Side-chain requirements for a nanobody against a DUF4177 protein

A surface that mixes hydrocarbon with polar groups poses a chemical problem: a binder must shield the former from water without leaving the latter short of hydrogen-bond partners. The site on this bacterial DUF4177 domain-containing protein was such a surface, spanning helix, loop and strands. All structures and outcomes described here came from a structural model and remain unverified predictions.

The target sequence was: MDYQTKTVHLSQKFEDIQNNDRELTAVLNAFASKGYRLDKIVPDERFVSDRDAKKVFVMIFKRETEGPA

The starting nanobody sequence was: DVQLVESGGGLVQPGGSLRLSCAASESISGILLLAWYRQGPGEQRELVAVIYTFGFALYADSVKGRFTISRDNAKNMVYLLMSNLRPEDTAVYYCNRPYSTPWGQGTQVTVSS

Structure prediction before any mutation:
């Protein structure tokens, strides 16, 4: 099992929902093209400098590693 | 297809509280975004609140601080806790995935003095 992570900054503003969705979709598709699937999304409290405007999340991706055929 | 059924509406006095429920026919844990909308008399349907499967929630300015959206993925439920209700909150409330059809029957909330 091979894991990779991607940090995203999501707006807390209602008018930015479509922008949040676009960013998430772009990340999901980029990792899917490399064979990864989303495992989970967790908050990242280390980088909360924009608490009022944005929230930080870590997307955790996994990919099965194939053994030799 | 997941079906979403709204309930919990009713008549409430201004300043009162009400909790709406949205029951899903299948697991919602894989649905990234769920939302509550409302449509008042003679108005267009408007987005009220959204919640991501990982708990991140966003609200329309008109309801911030008064409404709380939540989801229970284990029970396949979405909730809208409405507090400090006002007559302008009177509407049919709908639960759906954003930008999705068809709409359910909705649940009527009437705030009347």
């Amino acid at each position: 099992m091979d894991y990779q992570t991607k940090t995203v900054h999501l707006s807390q503003k209602f008018e930015d929902i479509q922008n949040n969705d676009r960013e998430l979709t772009a990340v999901l598709n980029a990792f899917a093209s490399k064979g990864y699937r989303l495992d989970k999304i967790v908050p990242d409290e280390r980088f909360v400098s924009d608490r009022d405007a944005k929230k930080v999340f870590v997307m955790i991706f996994k990919r099965e590693t194939e053994g030799p055929a | 297809d997941v079906q979403l059924v709204e309930s919990g509406g009713g008549l409430v006095q201004p300043g009162g509280s009400l909790r709406l429920s949205c029951a899903a026919s299948e697991s919602i844990s894989g649905i990234l975004l769920l939302a509550w909308y409302r449509q008042g008399p003679g108005e267009q349907r408007e987005l009220v609140a959204v919640i991501y499967t990982f708990g991140f929630a966003l609200y329309a300015d008109s309801v911030k601080g008064r409404f709380t959206i939540s989801r229970d993925n284990a029970k396949n439920m979405v909730y809208l806790l409405m507090s400090n209700l006002r007559p302008e909150d009177t509407a049919v409330y709908y639960c759906n995935r954003p930008y999705s059809t068809p709409w359910g029957q909705g649940t009527q909330v009437t705030v009347s003095s």

Numbering ran sequentially along each chain, without an antibody scheme. Initially, the binder's CDR2 residues Val50 and Tyr52 met the target helix, while Phe54, Phe56 and Leu58 covered the strands and loop. Framework residues Leu47 and Ala60 touched the target's Phe14, and CDR3 residue Tyr99 touched its Gln18.

The first mutant, L32A in CDR1 with T53L in CDR2, had higher predicted affinity and became the working design. Ala32 settled against the target's Leu24, which Leu32 had only grazed, and Leu53 reached the target's Leu28 where threonine had made no lasting contact. The binder's Leu33 also engaged the helix, perhaps reflecting a closer fit, although Tyr52 lost its hydrogen bond to the target's Asp21.

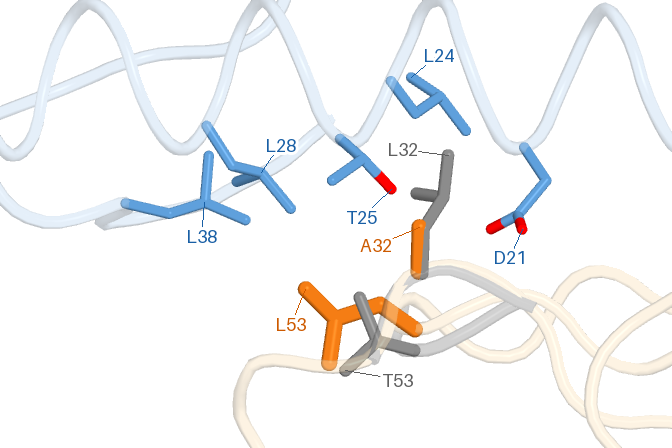
L32A and T53L near target Leu24 and Leu28, with the old binder laid onto the new pose, old side chains gray, new ones orange and target residues blue. Each close-up shows one of several predicted models, with close polar atoms joined by dashes; a bond that most other predictions lack is treated as absent in the text.

With A32N and Y52Q, predicted affinity was much lower, and no reliable pose emerged. Tyr52 had covered the target's Leu10 and Leu24 while hydrogen bonding to Asn20, a dual role that glutamine probably could not fill. Asn32 also put a polar group where alanine had met Leu24.

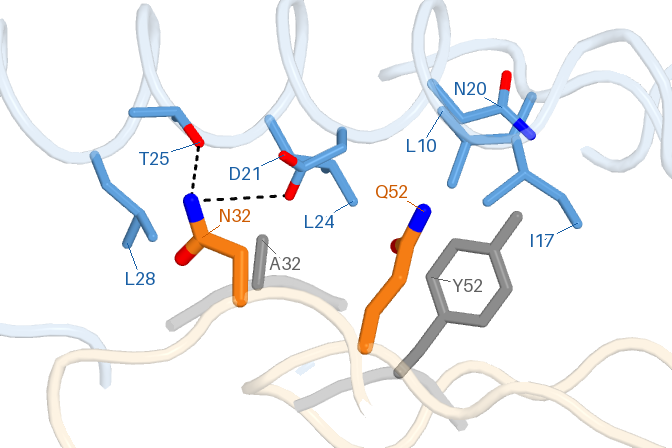
Y52Q and A32N with target Leu10, Asn20 and Leu24.

The CDR2 pair F56W and L58Q was expected to enhance affinity and was carried forward. Phe56 had by then touched only the target's Lys55, whereas the larger indole spanned Leu10, Gln12, Lys55 and Phe57. Gln58 replaced leucine's simple contact with the target's Gln12 by a hydrogen bond to its backbone, and lay against Phe14 and Ile17. Either mutation could have supplied the gain.

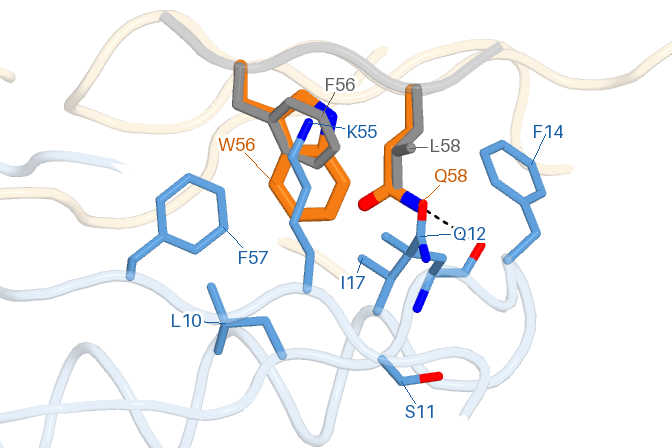
F56W and L58Q with target Leu10, Gln12, Phe14, Lys55 and Phe57.

G30S, in CDR1, left predicted affinity essentially unchanged and was not retained. Glycine and serine alike only brushed the target's Leu28, suggesting a peripheral position.

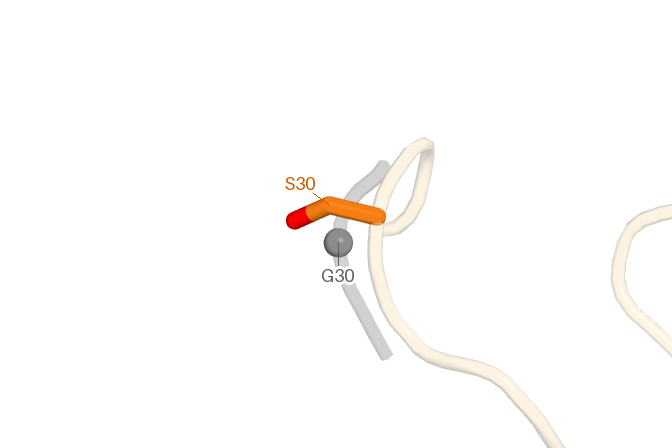
G30S, with no target residue close enough to be drawn.

Combining Y52H with Y99P gave a much weaker expected binder, which the model could not place reliably. Histidine may have been too short and polar to replace Tyr52, but proline also removed the CDR3 ring that had met the target's Gln18.

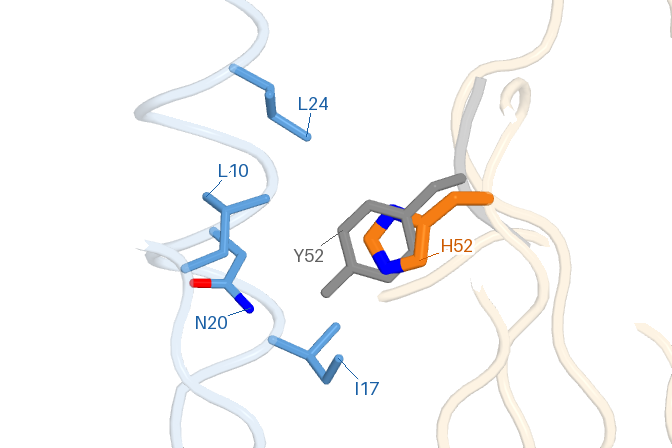
Y52H with target Leu10, Asn20 and Leu24.

Predicted affinity was lower for L53Y with F54E. Tyr53 left the target's Leu28 for Leu38 and Ile41, hydrogen bonding to the Leu38 backbone. Glu54, however, kept none of phenylalanine's contacts with the target's Leu10, Ile41 and Phe57, plausibly because a carboxylate is costly to bury among nonpolar groups.

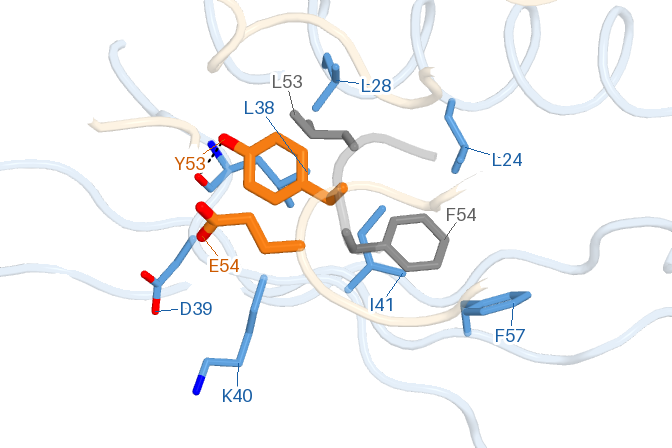
L53Y and F54E with target Leu38, Ile41 and Phe57.

The mutations L33A and F54Y were expected to reduce affinity. Ala33, in CDR1, stayed against the target's Asp21 and added a hydrogen bond through its own backbone. Tyr54 kept the target's Ile41 but exchanged Leu10 and Phe57 for Leu38 and Lys40, as though its hydroxyl had displaced the ring.

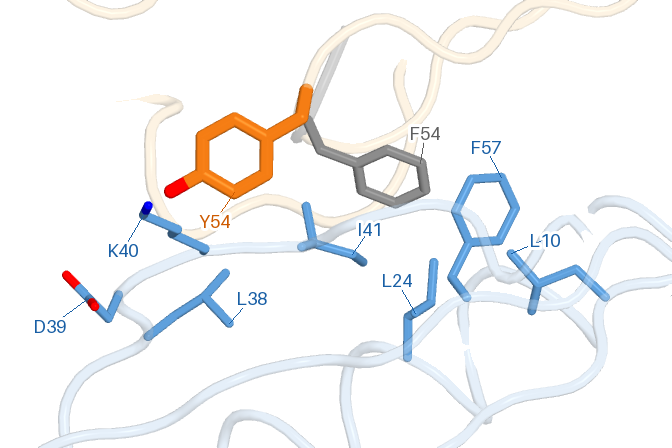
F54Y with target Leu10, Leu38, Lys40, Ile41 and Phe57.

A far weaker binder was predicted from L53K with Y59Q, both in CDR2. Lys53 largely lost leucine's contact with the target's Leu28, while position 59 remained marginal to Phe14. Charge beside a nonpolar patch may have contributed, but the contacts hardly explained so large a loss.

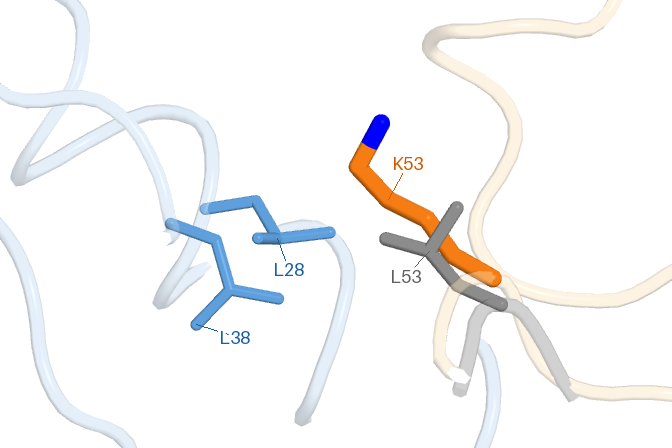
L53K with target Leu28 and Leu38.

Restoring two starting residues, through A32L and W56F, lowered predicted affinity. Leu32 still touched the target's Leu24, but Phe56 held only Lys55 and Phe57, giving up Leu10 and Gln12. The binder's Pro98 also left the target's Asp21. The result was consistent with a benefit from the broader indole.

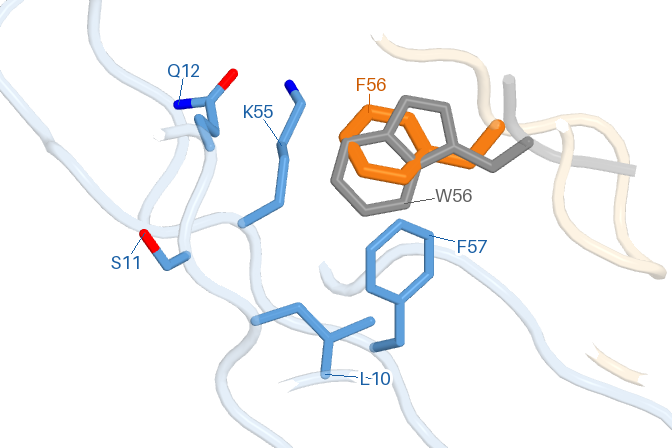
W56F with target Leu10, Gln12, Lys55 and Phe57.

F54M alone raised predicted affinity, and this mutant became the working design. Methionine kept the target's Ile41 and Phe57 but lacked the ring's contact with Leu10. Since no contact was added, the advantage may have lain in how a flexible, unbranched chain fitted against the strands.

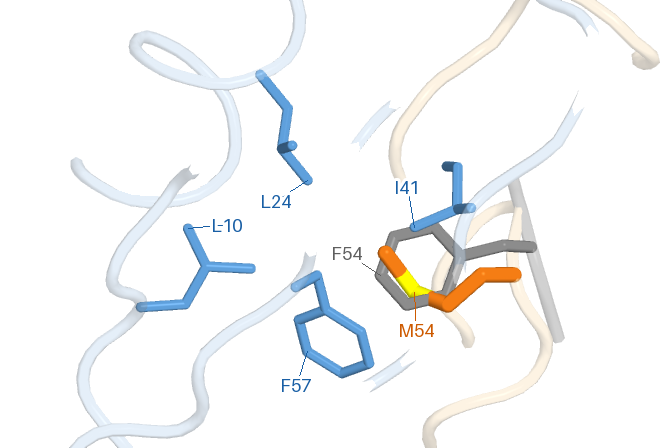
F54M with target Leu10, Ile41 and Phe57.

The mutant carrying M54P and A57T was expected to be a weaker binder. Pro54 still met the target's Ile41 and Phe57, and CDR2 position 57 made no sustained contact as either residue. The binder's Trp56 lost the target's Leu10, possibly because proline constrained the loop.

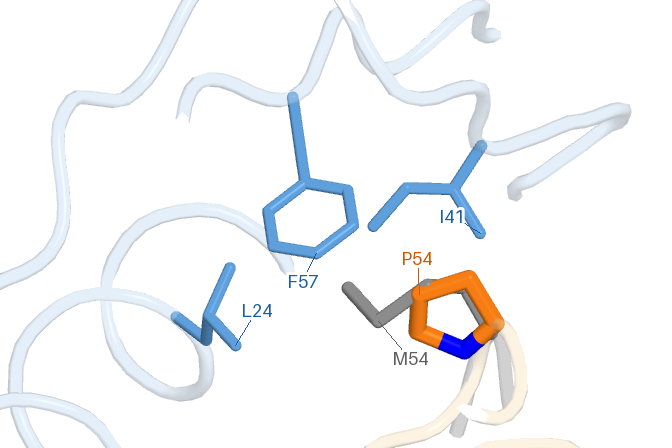
M54P with target Ile41 and Phe57.

Together, G30F, V50Y and W56I lowered predicted affinity. Phe30 remained peripheral. Tyr50 kept valine's contact with the target's Ile17, reached Phe14, and hydrogen bonded to the backbone of Lys13 and Phe14. Ile56, though, retained only the target's Phe57, a loss that may have outweighed those additions.

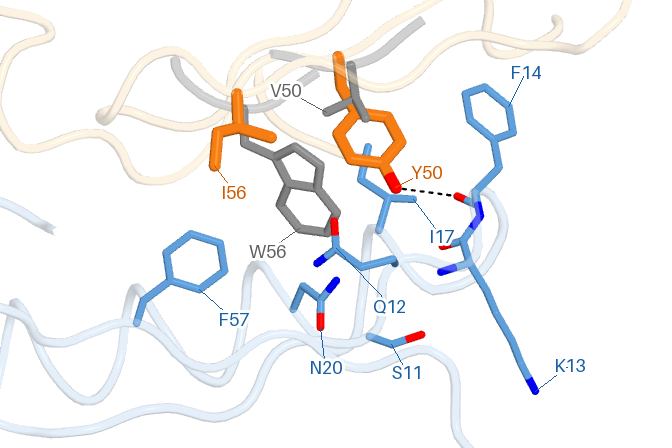
W56I and V50Y with target Lys13, Phe14, Ile17 and Phe57.

Predicted affinity fell sharply with A32L, M54F and W56E. Leu32 added the target's Asp21 to its Leu24 contact, and Phe54 touched the same residues as methionine. Glu56 formed a salt bridge with the target's Lys55 but abandoned Leu10 and Gln12, while the binder's Tyr52 and Pro98 also lost contacts. An exposed ion pair was probably poor compensation for buried surface.

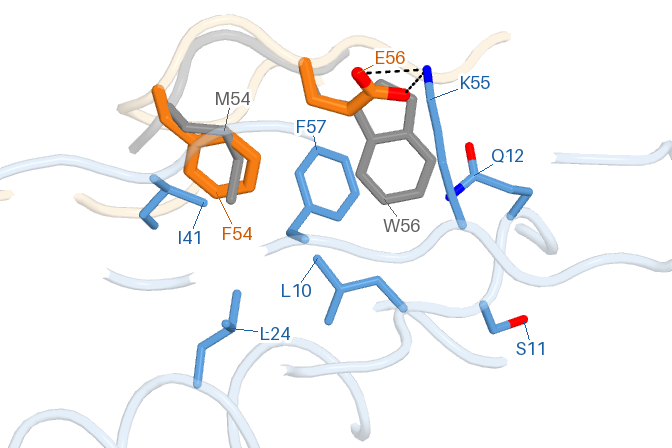
W56E and M54F with target Ile41, Lys55 and Phe57.

Y52L with L53R was expected to reduce affinity greatly, and yielded no dependable pose. Leu52 could not reproduce tyrosine's hydrogen bond to the target's Asn20, and arginine introduced charge where Leu53 now rested against the target's Ile41. Either could have been responsible.

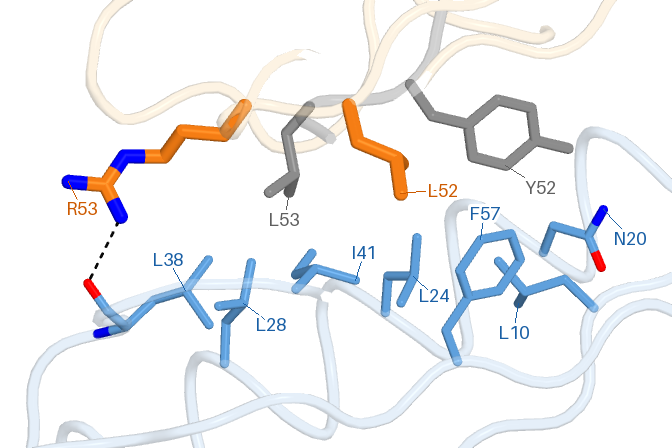
Y52L and L53R with target Asn20, Leu24 and Ile41.

For L33D with L53Y, predicted affinity was again much lower, and the binding mode was unresolved. Leu33 had lain against the target's Ile17 and Asp21, so aspartate there would probably face a like charge. Tyr53 had been accommodated in an earlier pose, which made Asp33 the likelier cause.

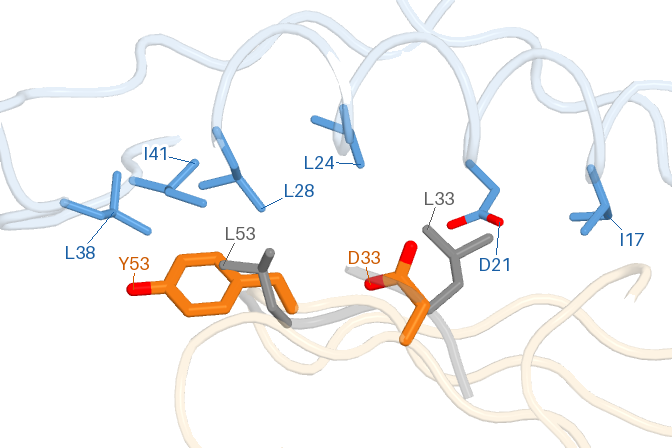
L33D and L53Y, laid onto the earlier design's pose, with target Ile17, Asp21 and Ile41.

The pairing of Y52V and W56Y produced a far weaker expected binder with no trustworthy pose. Both mutations shrank side chains that had covered the target's Leu10, and valine could not hydrogen bond to Asn20. Every replacement of Tyr52 had thus cost the pose, although none was tested alone.

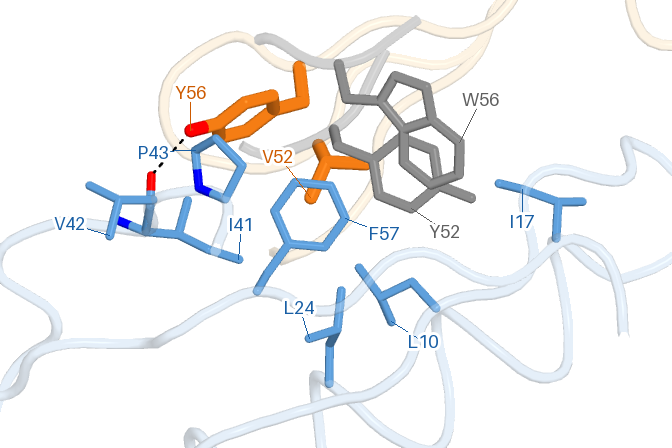
W56Y and Y52V with target Leu10, Leu24 and Phe57.

W56Q and Q58E together lowered predicted affinity markedly. Gln56 hydrogen bonded to the target's Gln12 but surrendered the indole's broad coverage. Glu58 stayed against the target's Phe14 yet lost the bond to the Gln12 backbone, presumably because a carboxylate cannot donate hydrogen bonds.

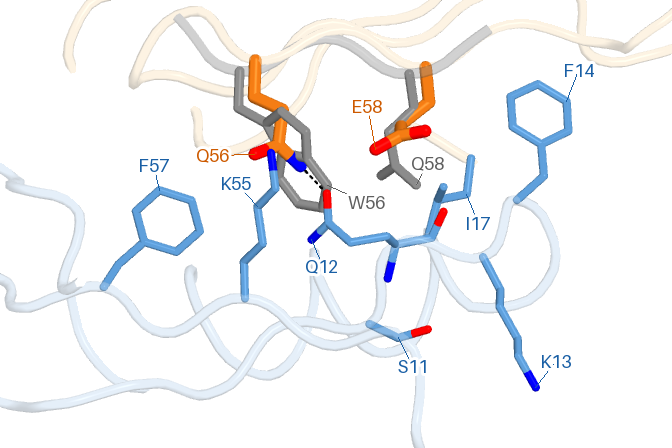
W56Q and Q58E with target Gln12, Phe14, Lys55 and Phe57.

The single mutation M54I gave lower predicted affinity. Isoleucine touched the target's Ile41 and Phe57 just as methionine had, so the contacts offered no explanation. Its branched, less adaptable shape may have fitted less well.

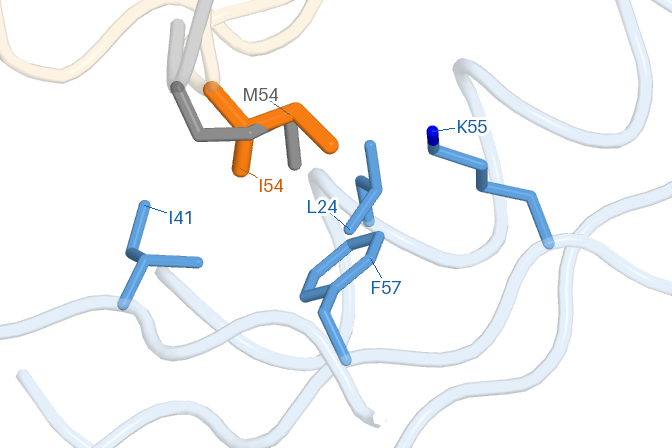
M54I with target Ile41 and Phe57.

The mutant combining L33I, L53I and Y59I was expected to be a stronger binder and was adopted. Ile33 added the target's Asn20 to leucine's contacts with Ile17 and Asp21, Ile53 shifted from the target's Ile41 to Leu38, and position 59 still only skirted Phe14. Refined nonpolar fit was a plausible cause, though no mutation could be credited individually.

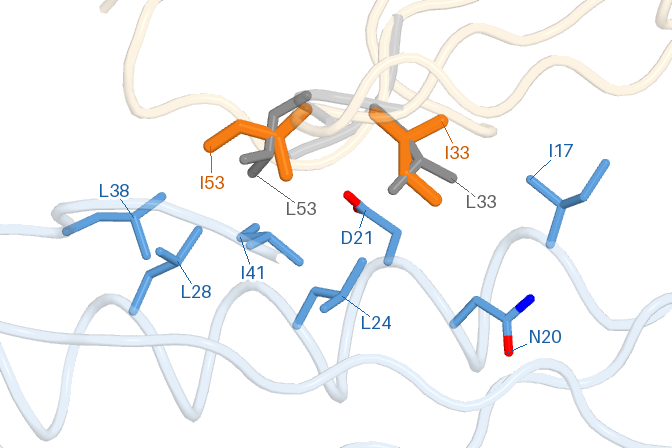
L33I and L53I with target Ile17, Asn20, Asp21, Leu38 and Ile41.

This was the best design overall, with a confidently modelled interface and far higher predicted affinity than the start. It carried L32A, L33I, T53I, F54M, F56W, L58Q and Y59I.

Its sequence was: DVQLVESGGGLVQPGGSLRLSCAASESISGIAILAWYRQGPGEQRELVAVIYIMGWAQIADSVKGRFTISRDNAKNMVYLLMSNLRPEDTAVYYCNRPYSTPWGQGTQVTVSS

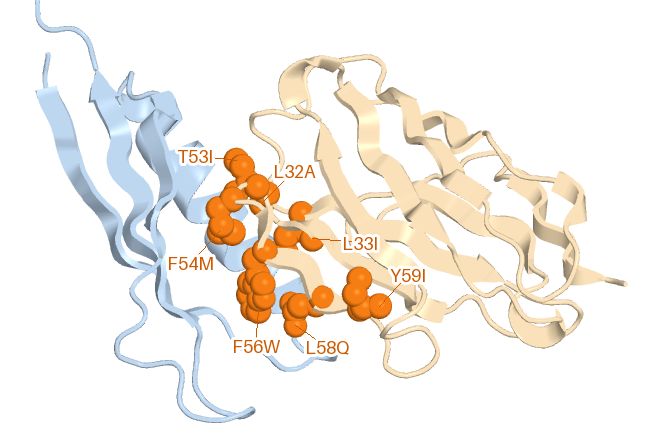
The final complex, with the target pale blue, the binder pale orange and side chains differing from the start as orange spheres.

The predictions favored an interface carried chiefly by CDR2. Tyr52 covered the target's Leu10 and Leu24 while bonding to Asn20, Trp56 spread across strand and loop, and Gln58 bonded to the Gln12 backbone. Between them, the preferred residues were aliphatic at 53 and flexible, nonpolar methionine at 54, the only improvement isolated by a single mutation. Against the helix, the favored designs had a small Ala32 and an aliphatic residue at 33, supported in the final complex by CDR3, where Arg97 formed a salt bridge with the target's Asp21. The changes to avoid, judged mostly from combined mutations, were replacing Tyr52, shrinking Trp56, and placing charge at binder positions 33, 53, 54, 56 or 58. New polar bonds were not predicted to compensate when nonpolar coverage of the target's Leu10 and Phe57 was given up.